Engineer: The target is a bacterial protein annotated as thymidylate synthase: MEKLDFLSLKASDLKHLKIVVSKDQIFRDLSDETVILHLGTGLYCGLNEVGAIVWAQIKESMSIQGILDMLLKEYDVDPEQCRLDLLKLLQQLADNDLIEIVNEKDS

The starting binder is a nanobody, numbered sequentially along its chain: QLQLVESGGGLVQAGGSLRLSCTASGSGYYMGWFRQGPGKEREFVAVINDLGIIWYYVDSVKGRFTISRDNAKNTLYLQMNSLKSEDTAVYYCAASKYFSTDYFDYWGKGTRVTVSS

Predicted complex (target, then binder):
Amino acid sequence: MEKLDFLSLKASDLKHLKIVVSKDQIFRDLSDETVILHLGTGLYCGLNEVGAIVWAQIKESMSIQGILDMLLKEYDVDPEQCRLDLLKLLQQLADNDLIEIVNEKDS
Amino acid sequence: QLQLVESGGGLVQAGGSLRLSCTASGSGYYMGWFRQGPGKEREFVAVINDLGIIWYYVDSVKGRFTISRDNAKNTLYLQMNSLKSEDTAVYYCAASKYFSTDYFDYWGKGTRVTVSS
């Protein structure tokens, strides 16, 4: 299944699924936003400060749970709302071929 | 039924700037701009997600157009700088529950932008 439904993921999935940057990306950090060029589509993509922080964790190949834990530690937000917002962001990144999923159990 | 109302269109000389606005009657939508130039098919310009975290542009407006939103006002913006005659079009605000560059569920009536050389 090439397209994962992030919003349906269970807690155990969050611990075992890692997110990695797709190898077809060129990107540049610009102050408090990240600019990404998707070579296959000719579209220009940008991320705000929160999105850039999440993107930095993805570049470190973090699990979804690891990213969520970092966000909850860094920001004073409702944990369930933060989880939903993170999963929505990951879904958008995946739908636009900016990230890929790696299951740690497959190693 | 989501209502979308655009404003800010007008006549401007090449090299000039305009700022388009679109007010939505509800929240939680991915919002974007499309445009249709004379004799052309409607084309994607930009989209921004519901939280304002990620946005996309068609390559032809790179560095010239900025999409943004104010979720407290349910308002979408398009700041258009360094306008060219090829930017002449009717600009449509669009909204959807899905983040897309191709298809949106709700559309405004459009606001006309004319760039004179």

Analyst: Every structure and shift in binding discussed here is predicted rather than measured.

Engineer: The first candidate is W55->Q + T101->W, on a binder with no reliable pose to read contacts from. What is the predicted effect on binding?

Analyst: Decline. This candidate cannot be placed reliably either, so contacts offer no explanation.

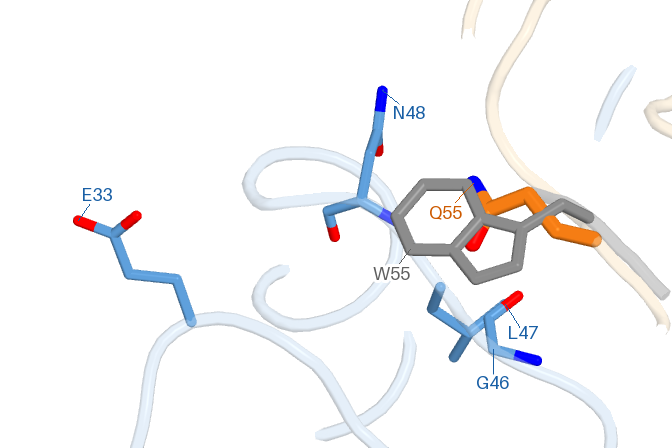
Binder change W55->Q, with the old side chain gray, the new one orange, and target G46, L47 and N48 blue. Only one of the repeated predictions is pictured each time, with dashes for its possible hydrogen bonds; the discussion ignores those that don't recur across predictions.

Engineer: Back at the start, with contacts still unknown, does I54->M + F99->V improve predicted binding?

Analyst: No, it is predicted to bind worse. Its position on the target remains uncertain, and so does the reason.

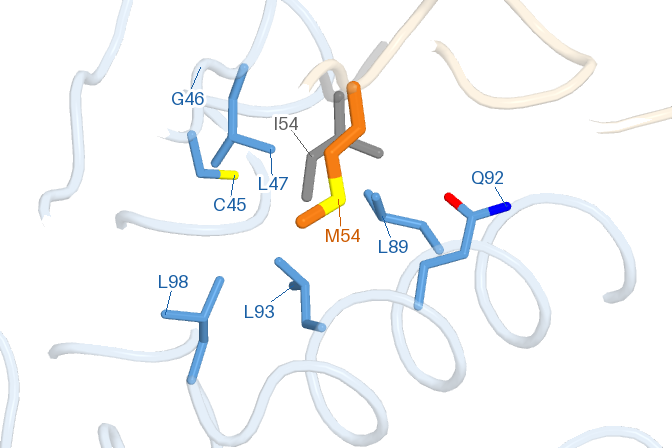
Binder change I54->M with target L47, L89 and L93.

Engineer: Does I54->F + W55->A, again at positions without known contacts, improve or worsen modelled binding?

Analyst: It worsens it. Moving the aromatic bulk back one position yields no dependable pose, and the start remains the running best.

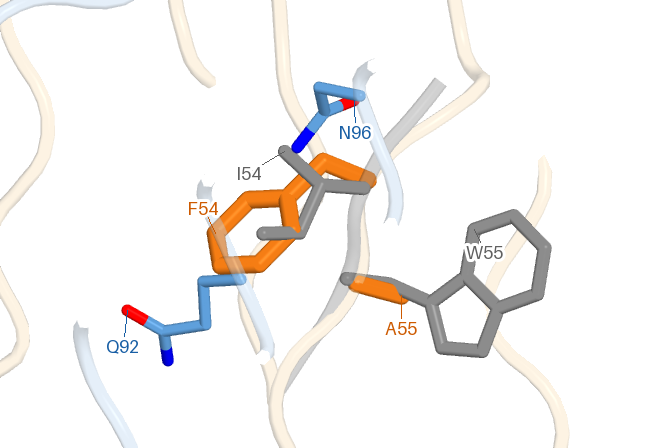
Binder changes I54->F + W55->A with target Q92 and N96, the old binder laid onto the new pose.

Engineer: Would you expect W55->Q + Y56->W + T101->W to loosen the hold? None of the old residues has a known partner.

Analyst: No, the predicted hold tightens, and this becomes the running best. A defined pose appears, with binder W56 nestled against target H38, L43, Y44, C45, N96 and L98. Binder W101 rests on target T41 and L43, and binder Q55 forms a backbone hydrogen bond with target G46. Only Y56->W separates this from the first candidate, so it makes the difference in this setting, probably because the larger indole ring fills that partly hydrophobic patch.

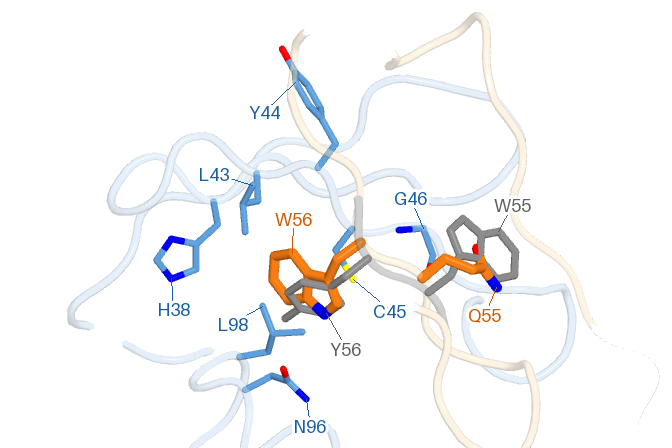
Binder changes Y56->W + W55->Q with target H38, L43, Y44, C45, G46, N96 and L98.

Engineer: Next is Y30->T + I53->L + I54->Y. Binder Y30 touches target Q92, binder I53 meets target N48 and L89, and binder I54 meets target L47, L89 and L93. What is the predicted consequence?

Analyst: A large decline, with no trustworthy pose. Tyrosine may fit poorly among those leucines, but the changes cannot be separated.

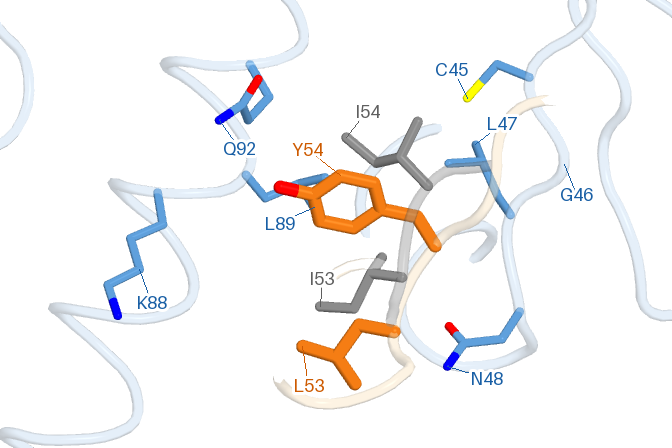
Binder changes I54->Y + I53->L with target L47, N48 and L89.

Engineer: Does Q55->W + W56->Y + F99->V help predicted binding? Binder Q55 pairs with target G46, binder W56 fills its patch, and binder F99 touches target N96.

Analyst: No, predicted binding is far worse, and the placement becomes uncertain. Binder W101 is still present, so it apparently cannot secure the pose alone.

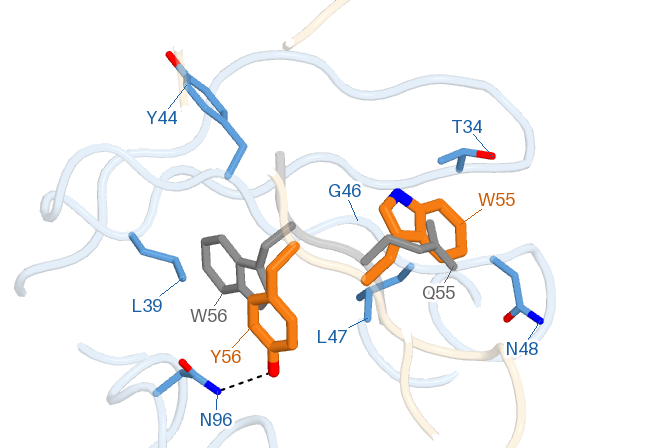
Binder changes W56->Y + Q55->W with target Y44, G46 and N96.

Engineer: In Y30->F + I53->T, binder Y30 starts against target Q92, while binder I53 bonds to the backbone of target N48 and leans on target L89. Does modelled binding improve or worsen?

Analyst: It worsens, leaving no clear pose. Threonine keeps isoleucine's branching but offers less hydrophobic surface, which may matter, as may the lost tyrosine hydroxyl.

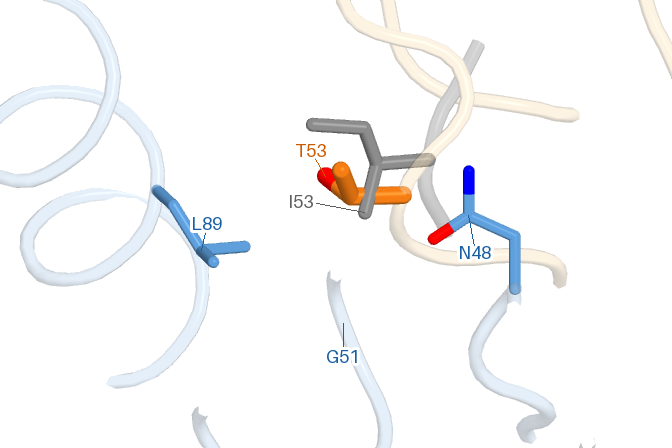
Binder change I53->T with target N48, G51 and L89.

Engineer: Would you expect G52->Y + W56->S to loosen the hold? Binder G52 only grazes target N48, while binder W56 covers the patch around target L43.

Analyst: Yes, the predicted hold loosens greatly, and no new contacts can be trusted. Serine is probably too small to replace the indole, and losing glycine could also strain the loop.

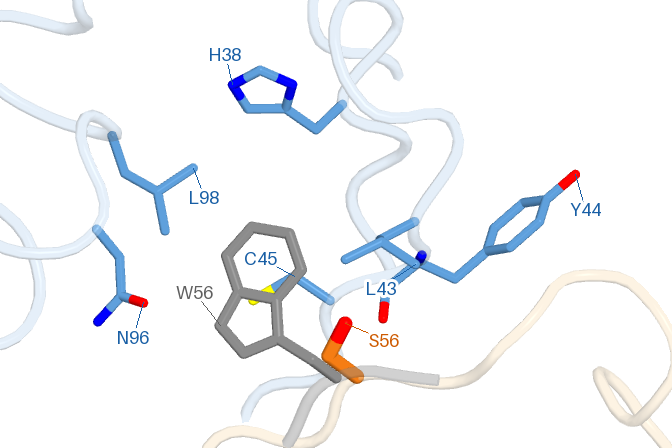
Binder change W56->S with target H38, L43 and N96, the variant laid onto the earlier design's pose.

Engineer: What about W56->S + F99->Y, where both old residues touch target N96? Give me the predicted effect briefly.

Analyst: A steep decline, again without a settled pose. Binder G52 is intact here, so the shared serine looks the likelier cause, though it is never tried alone.

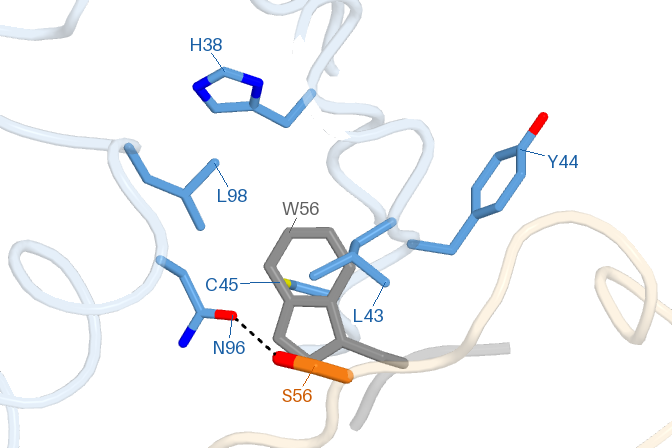
Binder change W56->S with target Y44, C45, N96 and L98.

Engineer: Does Y30->D + W56->Y + W101->T raise predicted binding? Binder Y30 lies on target Q92, and both tryptophans touch target L43.

Analyst: No, it falls sharply, and the binder cannot be located reliably. Stripping both indoles from around target L43 is a plausible reason, although the new charge may contribute.

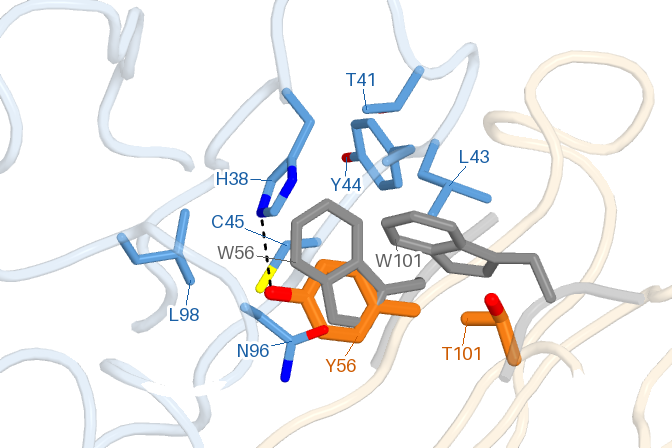
Binder changes W56->Y + W101->T with target T41, L43 and N96.

Engineer: Take Y30->N + I54->L, with binder Y30 on target Q92 and binder I54 among target L47, L89 and L93. Does that improve or worsen computed binding?

Analyst: It improves it, and both changes enter the running best. Binder N30 just brushes target Q92, while binder L54 keeps target L47 and L93 and trades L89 for C45. Binder Q55 now also presses against target G46, though binder D59 loses a hydrogen bond to target Y44. The strand may be seated differently, but the contacts do not clearly explain the gain.

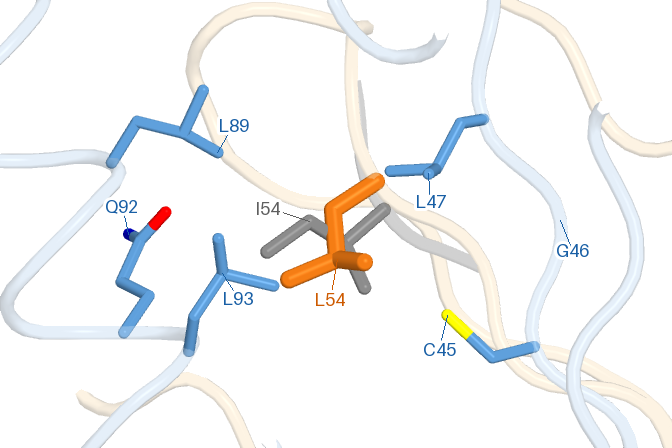
Binder change I54->L with target C45, L47, L89 and L93.

Engineer: Would you expect N49->D + F99->V + W101->I to weaken the grip? Binder N49 hydrogen-bonds to target Q92, which binder F99 now touches too, and binder W101 covers target T41 and L43.

Analyst: Yes, the modelled grip is much weaker, with no dependable pose. Shrinking two aromatics probably costs packing, and aspartate lacks asparagine's side-chain hydrogen bond donor.

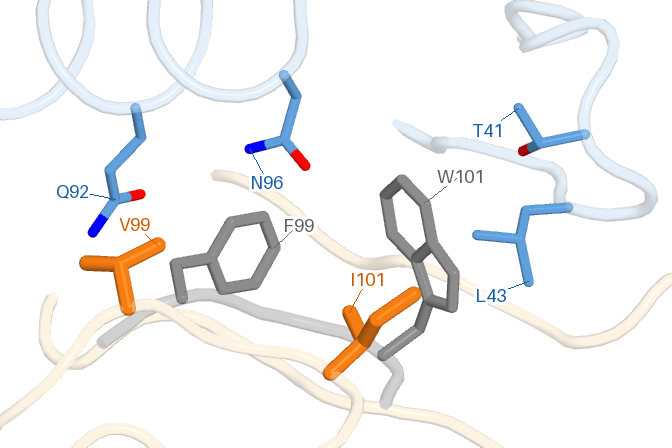
Binder changes W101->I + F99->V with target T41, L43, Q92 and N96.

Engineer: N49->H + L54->W + W56->V alters the binder's contacts with target Q92, with target C45, L47 and L93, and with the patch around target L43. What is the predicted result?

Analyst: A large decline, and the pose is unresolved. Tryptophan may crowd binder position 54 while valine underfills the space at 56.

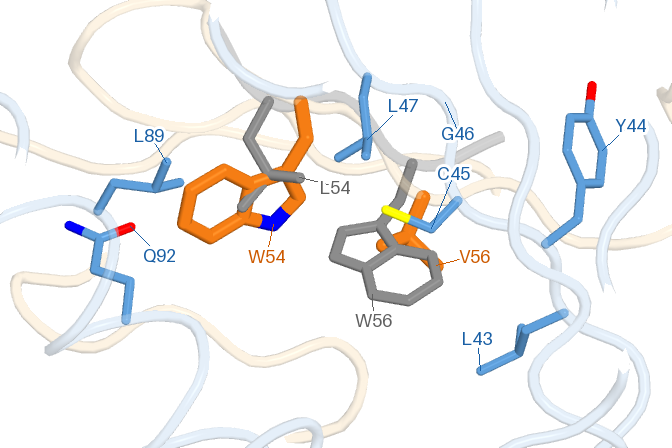
Binder changes W56->V + L54->W with target L43, C45, L47 and L89.

Engineer: Is L51->F + I53->Y predicted to bind better? Binder L51 rests on target D85, and binder I53 on target N48 and L89.

Analyst: No, far worse, with no convincing placement. The rings may be too bulky where the binder approaches the target's helix, though either change could be responsible.

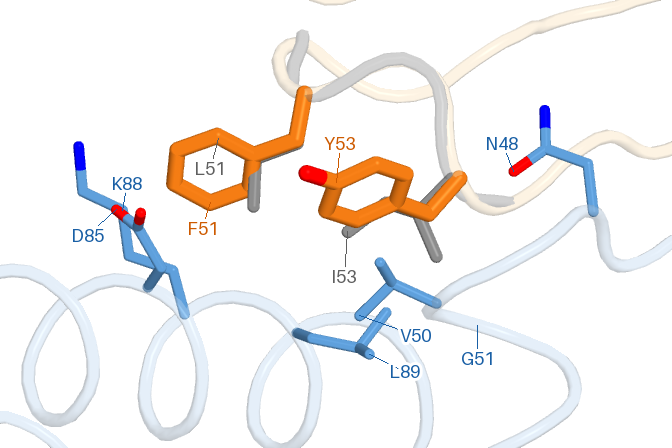
Binder changes I53->Y + L51->F with target N48, D85 and L89.

Engineer: Does L54->I + Q55->M improve or worsen predicted binding? Binder L54 touches target C45, L47 and L93, and binder Q55 lies against target G46, bonded backbone to backbone.

Analyst: It improves it greatly, giving a new running best. Binder I54 regains target L89 in place of C45. Binder M55 keeps the bond and packing with target G46 and also reaches target L47. A flexible, nonpolar side chain probably suits that surface better than an amide, although the two changes share the credit.

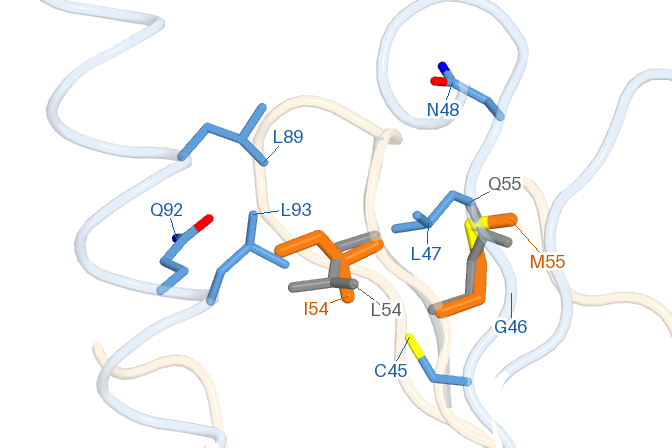
Binder changes L54->I + Q55->M with target G46, L47, L89 and L93.

Engineer: Would you expect I53->L + M55->F to loosen the hold? Binder I53 sits against target N48 and L89, and binder M55 against target G46 and L47.

Analyst: Yes, the predicted hold loosens a great deal, though the pose stays defined and both positions keep their backbone bonds. Binder F55 has the same partners as methionine, but binder L53 loses target L89. That suggests isoleucine's shape matters, although the rigid ring could also fit less well.

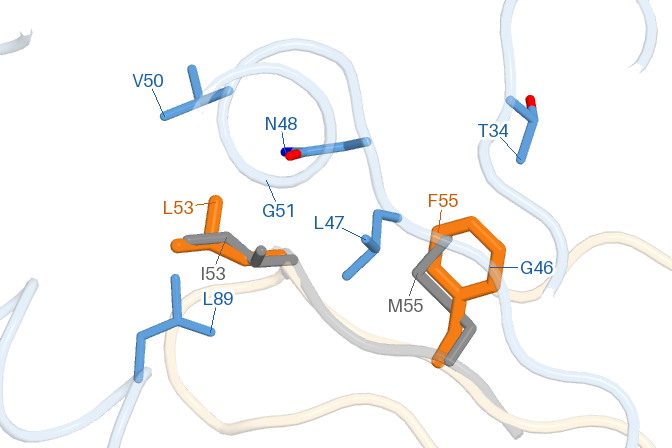
Binder changes M55->F + I53->L with target G46, L47, N48 and L89.

Engineer: Now consider I53->L + W56->R. Binder I53 touches target N48 and L89, and binder W56 now hydrogen-bonds to target N96 besides filling its patch. What is the predicted effect, in short?

Analyst: A severe decline, without a reliable pose. Arginine probably brings charge to a surface better suited to a neutral ring, and the leucine may add its own cost.

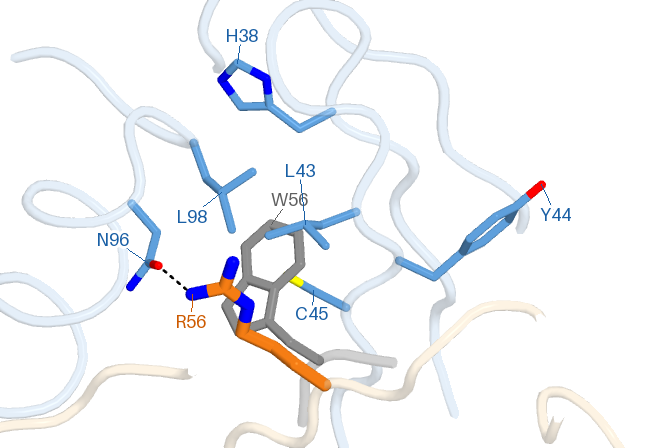
Binder change W56->R with target H38, L43, N96 and L98.

Engineer: Does W56->Y + W101->L strengthen modelled binding? Binder W56 occupies its usual patch, and binder W101 touches target T41, L43 and N96.

Analyst: No, modelled binding is far weaker, though a pose persists. Binder Y56 touches target L39, C45 and N96, but loses target H38, L43, Y44 and L98, along with the hydrogen bond. Binder L101 only skims target L43. The smaller side chains seem unable to cover this surface.

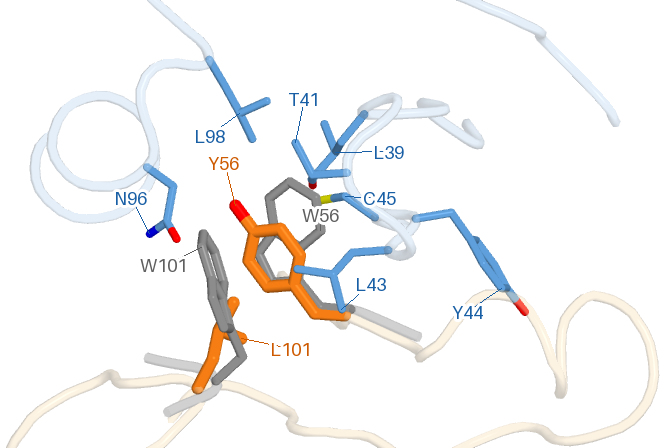
Binder changes W56->Y + W101->L with target L39, L43, C45 and N96.

Engineer: Which design is best overall?

Analyst: The one carrying Y30->N + W55->M + Y56->W + T101->W, which is predicted to bind far better than the start: QLQLVESGGGLVQAGGSLRLSCTASGSGYNMGWFRQGPGKEREFVAVINDLGIIMWYVDSVKGRFTISRDNAKNTLYLQMNSLKSEDTAVYYCAASKYFSWDYFDYWGKGTRVTVSS

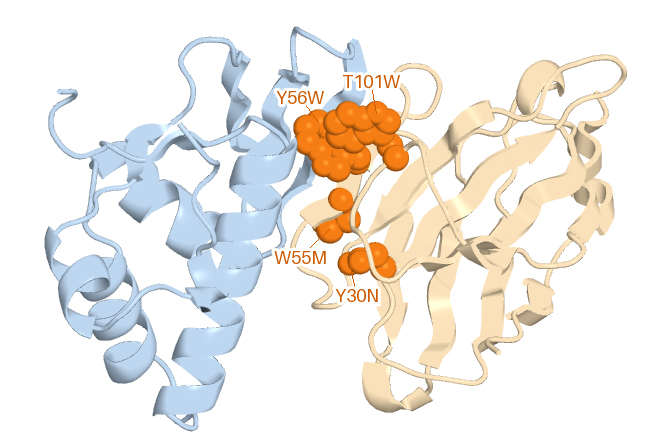
The whole final complex, with the target pale blue, the binder pale orange, and side chains that differ from the start as orange spheres.

Engineer: What does this target want from a binder?

Analyst: The predictions favor a binder strand paired with the target's own, with backbone hydrogen bonds from binder I53, M55 and Y57 to target N48, G46 and Y44, respectively. The best-supported side chain is tryptophan at binder position 56, against target H38, L43, Y44, C45, N96 and L98. Beside it, they favor isoleucine at binder 53 to reach target L89, isoleucine or leucine at binder 54 against target L47 and L93, and methionine at binder 55 over target G46 and L47.

Around that core, binder W101 covers target T41, L43 and N96, and binder F99 lies on target Q92 and N96. Binder N49 and D50 hydrogen-bond to target Q92, and binder D50 forms a salt bridge with target K88. Binder L51 rests on target D85 and K88, while binder position 30 appears not to need a ring.

The predictions argue against replacing binder W56, putting aromatics at binder positions 51 to 54, or shrinking binder F99 and W101. Because the changes come in groups, these preferences are less certain than the case for tryptophan at 56.